The target is (S)-1-phenylethanol dehydrogenase, a bacterial enzyme. Its binding site combines a helix that exposes methionine, valine and alanine side chains with several neighbouring loops rich in polar and charged residues.

Target sequence: MSKRLEDRVAIVTGAGHGIGKAYARELALNGAKVVIAELDERAALKVAEDLAADGHETLGLKVDVSSAADLDTMATQTIERFGRIDILVNNAAIFSTVPMSRAGFDTIEEDEWDAMMRVNVKGPWLASRAVIPHMRARNYGKIINISSGTALKGAPTRIHYVTSKAGILGFTKTLAKEVGDANICVNCVAPGNTLAEENPDDSVVAMREKAKGARALKRVQTPEDLTGAIVFFASSESDFITGQTLVVDGGSHMH

The starting design is a 65-residue minibinder: GKEEFLAMEKYYEDLKSEFRSKYERVKKNPNSSQEEIEDAEMSAQDYVDMKGFYLSAKEEYEENQ

Structure prediction before any mutation:
Amino acid sequence: MSKRLEDRVAIVTGAGHGIGKAYARELALNGAKVVIAELDERAALKVAEDLAADGHETLGLKVDVSSAADLDTMATQTIERFGRIDILVNNAAIFSTVPMSRAGFDTIEEDEWDAMMRVNVKGPWLASRAVIPHMRARNYGKIINISSGTALKGAPTRIHYVTSKAGILGFTKTLAKEVGDANICVNCVAPGNTLAEENPDDSVVAMREKAKGARALKRVQTPEDLTGAIVFFASSESDFITGQTLVVDGGSHMH
Amino acid sequence: GKEEFLAMEKYYEDLKSEFRSKYERVKKNPNSSQEEIEDAEMSAQDYVDMKGFYLSAKEEYEENQ
């Protein structure tokens, strides 16, 4: 029985930590060869090694998604190692990885604003620009962008983050129209808060349990609740779905 | 370098402290608003997202001492 992503080559940005690591693992479990593109080189190599020890084909790369040169090298090295690029998951984001203020809209420094846009909006554009020529050459591709439930609802003290994640919605739609002629689908997942920690401290667990009441599905969201959507959008099962955003948050937000 | 690591460590500890303060307020008030609960959960998310990067940086820093 053929795995859903057998012989596919996937790049996951921000895959050295947290939920990006879970995305990379699930793609590999479904048969993809996976590039771990991550700013933290030590983490990139470790995730790649751990997956390789489990029998998966992987490549760990240090990648700054705000660097056009890094992303061009990422695409070149992926082609050199695996011969194709089928799937890009634009998961890397600032705010959780670089100190940024959690401040009112009128106190955020311009440099923080610019850095947020540079990573969260420009990054997906540069990564897509680097990989799409290779997808066009094979007349096939899957680009999966990661937004946030806050892009639909808003969140005080995070205006630059929310703006950047809302911008991904329009980016997804427009890119889908521009590359659809090459059978490239571009879709987006907007996650809710997800318990991705292996050994969370008691206060984190308790807080997640307290917050679950806002969902229609009254349980804590885990990486497994999100990875199914990632694999679906990466697979041939979604070949006629493009430009769409799927909210995965247990029914906390509805549109 | 050392200065960059210490700044990251302080940021991580600030996220941890901020989350714990918000969690204690929500824990003490059974009638917390949905907005207050969501803010505390987002703070938990920030803290745990940073934890992986911090631990990786700490391990690297200690190896270079």

All structures and outcomes described here are computational predictions, and none has been tested by experiment.

Two binder helices meet the site. The first lays Phe19 and Tyr23 against the target helix around Ser203 and Met207. The second runs from that same target helix, past the target's Arg158 and Phe95, to its His17, Asp40 and Arg42. Each candidate is made from the running best, initially the starting design, and compared with it.

The candidate Q45F is predicted to bind far worse. The binder's Gln45, on the second helix, hydrogen-bonds to the target's Arg208 and the backbone of Thr194. With phenylalanine there, the binder cannot be placed reliably. A ring can make neither hydrogen bond and needs more room, which may account for the result.

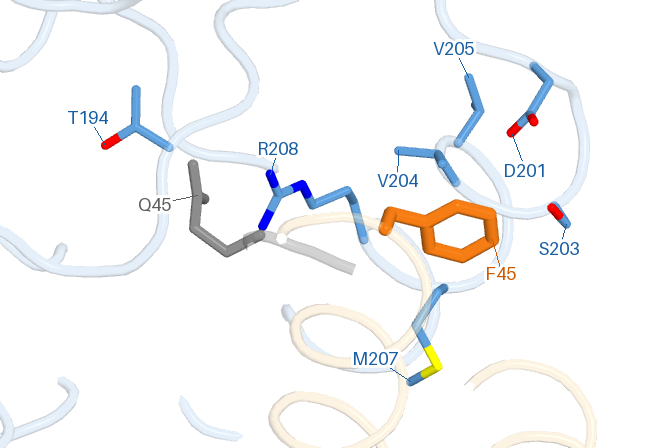
Q45F overlaid on the earlier design's pose near target Thr194 and Arg208, with the old side chain in gray, the new one in orange and target residues in blue. In every panel, a dashed line is a polar contact in that particular model; the discussion ignores those that don't recur across predictions.

With M42E/Y47H/E63D, predicted affinity falls. Binder position 42 trades packing against the target's Thr150, Ala155 and Arg158 for a salt bridge to Arg158 and a hydrogen bond to Asn193. His47 loses the tyrosine's hydrogen bond to target Asp201 and only grazes Val204, while Asp63 keeps the salt bridge to target Arg42. The new polar contacts may not repay the lost packing, though no single mutation can be blamed.

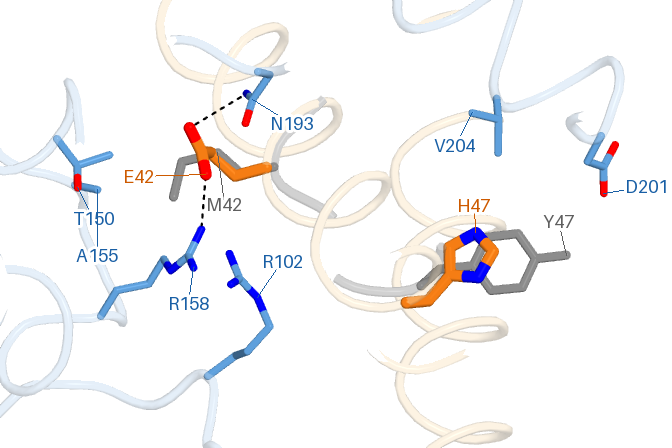
M42E and Y47H, with target Thr150, Ala155, Arg158, Asn193, Asp201 and Val204.

F19K brings a predicted loss. On the binder's first helix, Phe19 covers the target's Ser203, Val204 and Met207. Lysine instead forms a salt bridge with target Asp201 and a hydrogen bond with Ser203, and the binder's Tyr47 loses its own bond to Asp201. Covering this largely nonpolar patch appears to be worth more than pairing charges beside it, where water competes for both partners.

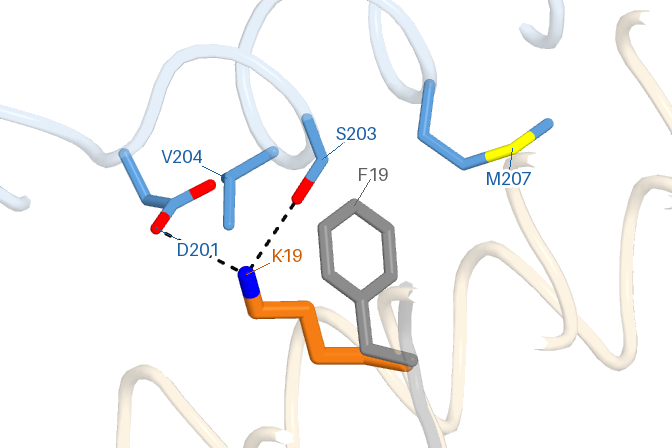
F19K beside target Asp201, Ser203, Val204 and Met207.

E41D brings a predicted gain and becomes the running best. On the binder's second helix, Glu41 forms salt bridges with the target's Arg208 and Arg215 and a hydrogen bond with Asn193. Aspartate, one methylene shorter, gives up Arg215 but keeps the other two interactions, adding a backbone hydrogen bond with Arg208 and contact with Met207. The binder's Gln45 also settles against target Asn193. The shorter acid plausibly lets this stretch fit more closely while preserving the charge pair.

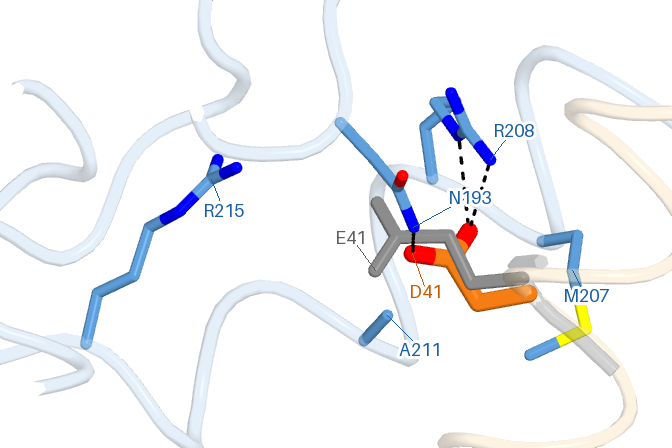
E41D among target Asn193, Met207, Arg208, Ala211 and Arg215.

Predicted affinity falls sharply with D41K. The mutation removes the acid that pairs with the target's Arg208, and no dependable binding arrangement emerges. A long, positive side chain is probably repelled by the target arginines here, which either acid can complement. Asp41 stays.

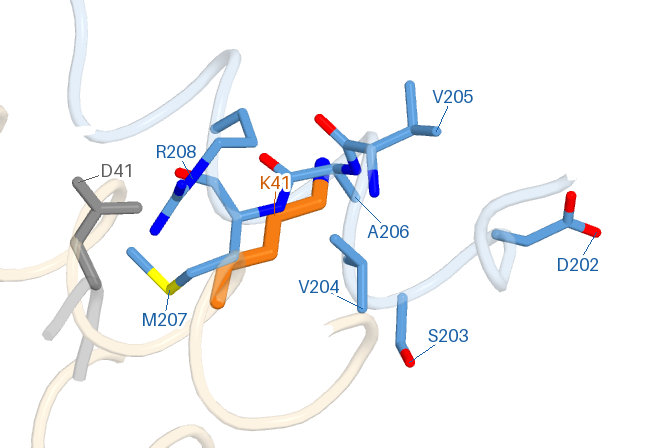
D41K overlaid on the earlier design's pose, near target Val204, Met207 and Arg208.

The candidate G52Y is predicted to bind worse. The binder's Gly52 hardly reaches the target's His17, whereas tyrosine rests against it, and binder Asp49 and Phe53 gain contact with target Phe95. Elsewhere, however, binder Gln45 loses its contact with target Asn193 and its hydrogen bond to the Thr194 backbone, and binder Tyr11 loses its bond to target Arg102. Making room for the ring may shift the binder away from these partners.

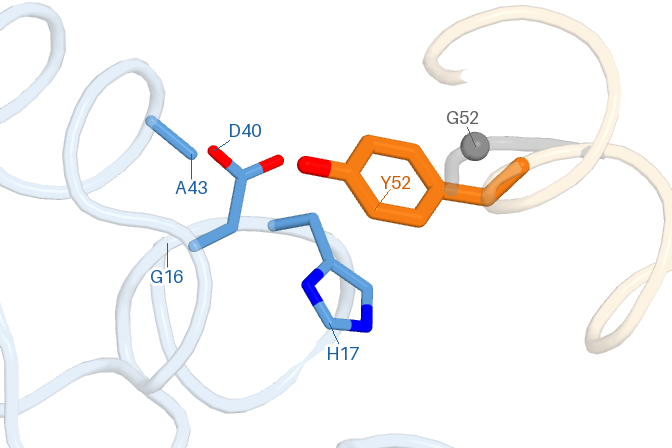
G52Y with target Gly16, His17, Asp40 and Ala43.

M50I leaves predicted affinity about the same and is not carried forward. In the running best, the binder's Met50 lies against the target's Thr97, while isoleucine only brushes Phe95 in the same loop. The methionine contact therefore seems to contribute little.

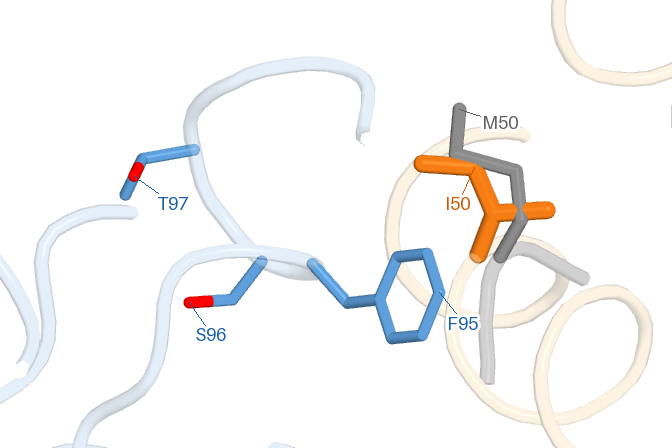
M50I next to target Phe95, Ser96 and Thr97.

F53M makes no appreciable difference to predicted binding. The binder's Phe53 touches the target's His17 and Thr97, and methionine retains only His17. At target Arg102, a contact from binder Leu15 appears as the hydrogen bond from Tyr11 disappears. A flexible nonpolar side chain can apparently stand in for the ring, but the running best keeps Phe53.

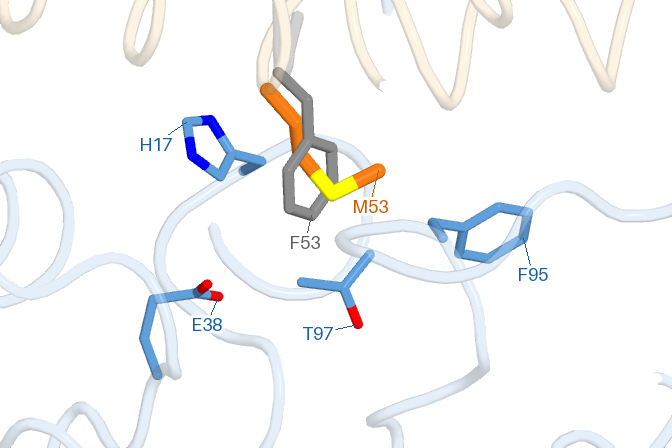
F53M with target His17, Glu38, Phe95 and Thr97.

For V26W/D41W/V48H, the predicted loss is large. Beforehand, the binder's Val26 meets target Lys210, its Asp41 pairs with target Arg208, and its Val48 fits against target Glu197 and Val204. The candidate has no trustworthy pose from which to read new contacts. All three side chains grow and the acid is removed, so crowding and a lost charge pair are both plausible causes, but their shares cannot be separated.

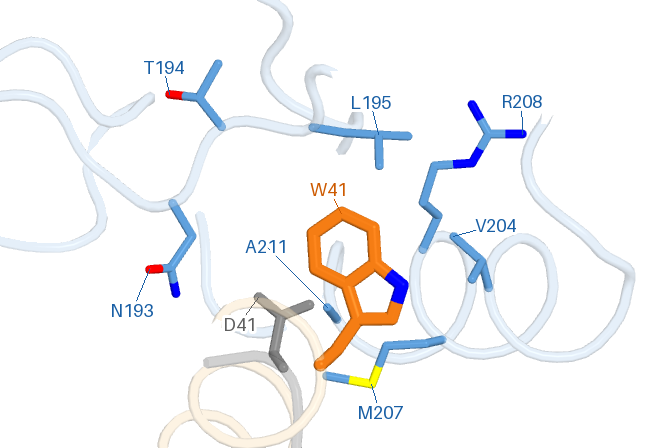
D41W amid target Asn193, Met207, Arg208 and Ala211.

With D46Y, the design is predicted to bind much worse. Asp46, on the binder's second helix, forms salt bridges with the target's Arg102 and Arg158 and sits against Phe95 and Ser96. With tyrosine, the binder's position on the target becomes uncertain. A bulky, neutral ring is probably a poor substitute for a compact negative charge shared between arginines.

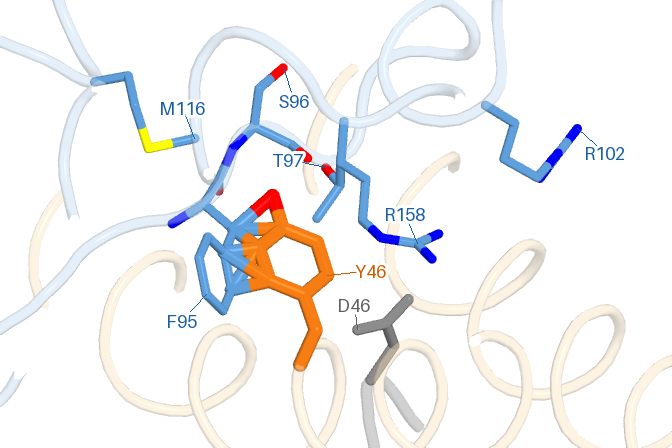
D46Y with target Phe95, Ser96, Arg102 and Arg158.

Predicted affinity rises with Y23F, which joins E41D in the running best. The mutation removes only a hydroxyl from the binder's first helix, and the ring still lies on the target's Ser203, Ala206 and Met207. The binder's Val26 also gains contact with target Met207. The tyrosine makes no hydrogen bond to the target, so a purely nonpolar ring may suit this surface better by avoiding the cost of partly burying an unpaired polar group.

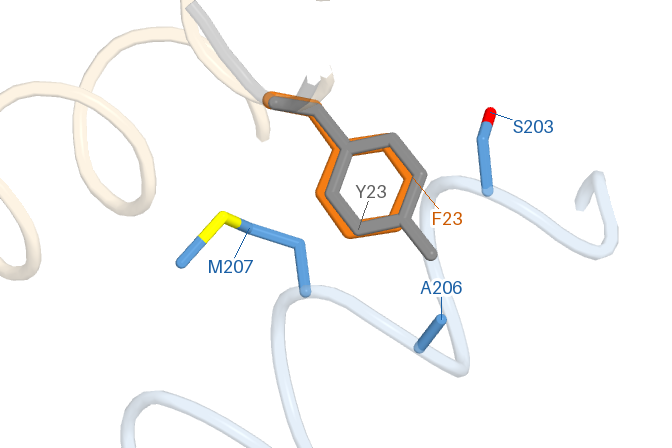
Y23F against target Ser203, Ala206 and Met207.

F19Y/F23K/Y47Q produces a large predicted loss. The binder's Tyr19 keeps contact with target Val204 and Met207 and hydrogen-bonds to the Ser203 backbone. Lys23 retains only Met207 of the ring's target partners, and Gln47 loses the bond to target Asp201 and scarcely meets Val204. The salt bridge from binder Arg20 to Asp201 also goes. Removing two aromatic rings from the target helix is a likely cause, although the mutations are not tested separately.

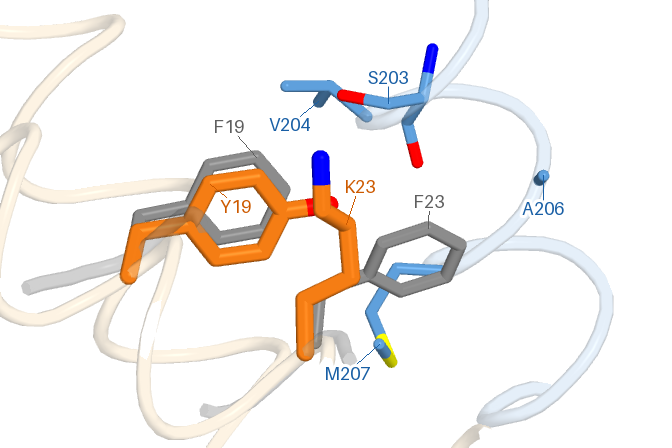
F19Y and F23K along target Ser203, Val204, Ala206 and Met207.

Predicted binding is essentially unchanged by E13L. Neither glutamate nor leucine at this position on the binder's first helix makes a lasting contact with the target, which fits the neutral result. The mutation is not kept.

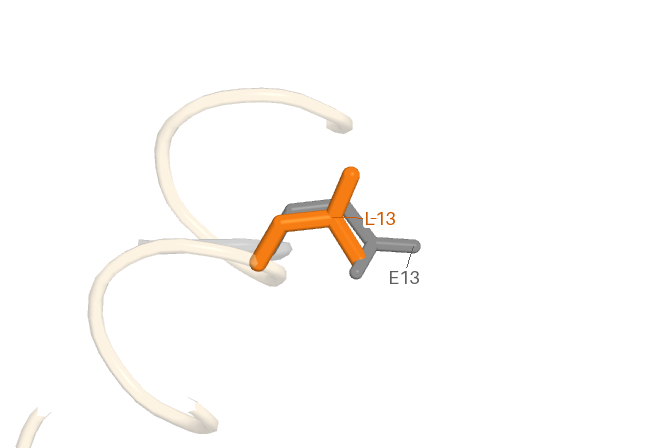
E13L on the binder, with no target residue near enough to be drawn.

The candidate F23I is predicted to bind worse. Isoleucine still reaches the target's Ala206 and Met207 but not Ser203, and the binder's Val26 loses its contact with Met207. Nonpolar character alone thus seems insufficient at position 23, where a broad, flat ring probably covers the target helix better than a short, branched side chain.

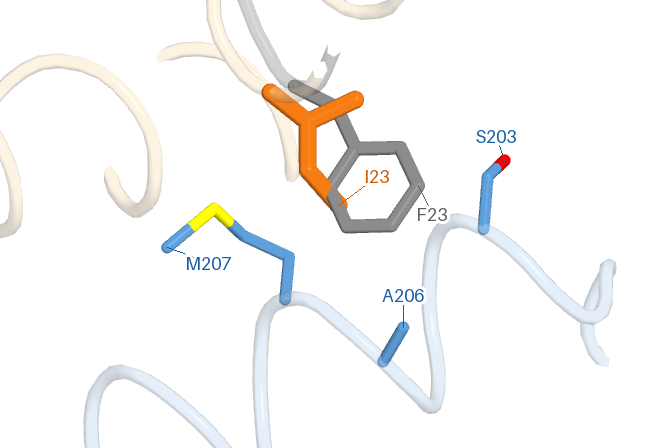
F23I against target Ser203, Ala206 and Met207.

R20L/K27M/F53Y gives a predicted gain, and all three mutations enter the running best. The binder's Leu20 gives up the arginine's salt bridge to target Asp201 and only skims Ser203. Met27 rests against target Lys210, which the like-charged lysine hardly touches. Tyr53 keeps the ring's contacts with target His17 and Thr97, extends to the target's Glu38 and Asp40, and hydrogen-bonds to that glutamate. A hydroxyl with a partner and the removal of a positive charge near Lys210 could both help, but the credit belongs to the set.

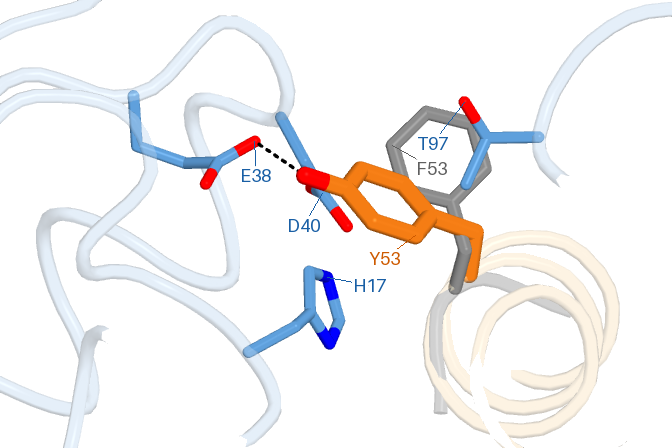
F53Y with target His17, Glu38, Asp40 and Thr97.

The best design overall carries R20L/Y23F/K27M/E41D/F53Y. It is predicted to bind far better than the starting design, and its interface is modelled with confidence.

Its sequence is: GKEEFLAMEKYYEDLKSEFLSKFERVMKNPNSSQEEIEDADMSAQDYVDMKGYYLSAKEEYEENQ

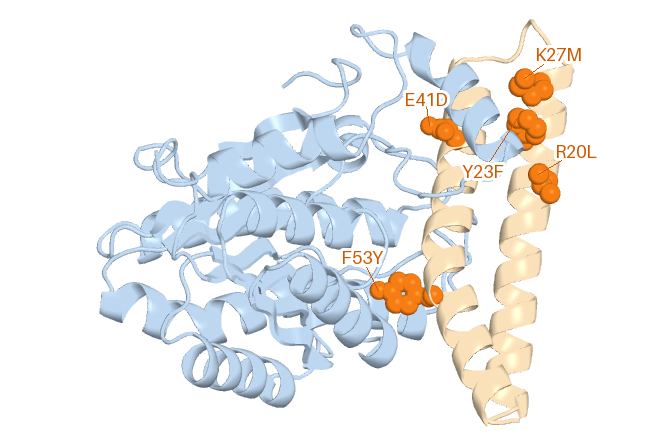
The whole final complex, with the target in pale blue, the binder in pale orange and the side chains that differ from the start as orange spheres.

Against this target, the predictions favor a binder with a closely fitted polar centre on its second helix. Position 41 calls for an acid facing target Arg208, with aspartate preferred to glutamate. Gln45 supplies a hydrogen bond to the same arginine, and Asp46 pairs with target Arg102 and Arg158. Beside this centre, the predictions favor aromatic cover for the target helix from Ser203 to Met207, provided by binder Phe19 and Phe23. Binder Tyr47 appears to belong with them, touching target Val204 and bonding to Asp201, though it is changed only in combination.

Farther out, binder position 50 tolerates isoleucine and position 53 tolerates methionine, while Tyr53, Met27 and Leu20 are supported as a group. The final model also ties binder Tyr11 to the target loop from Ser96 to Arg102, and pairs binder Glu38 with target Lys153, binder Lys51 with target Glu197 and Asp201, and binder Glu59 and Glu63 with target Arg42. No candidate isolates the value of those contacts.

The predictions argue against a positive charge at binder position 41, large rings at 45, 46 or 52, and replacing the ring at 19 with lysine or the ring at 23 with a smaller, branched side chain. They favor adding contacts only where the polar centre and the aromatic cover remain intact.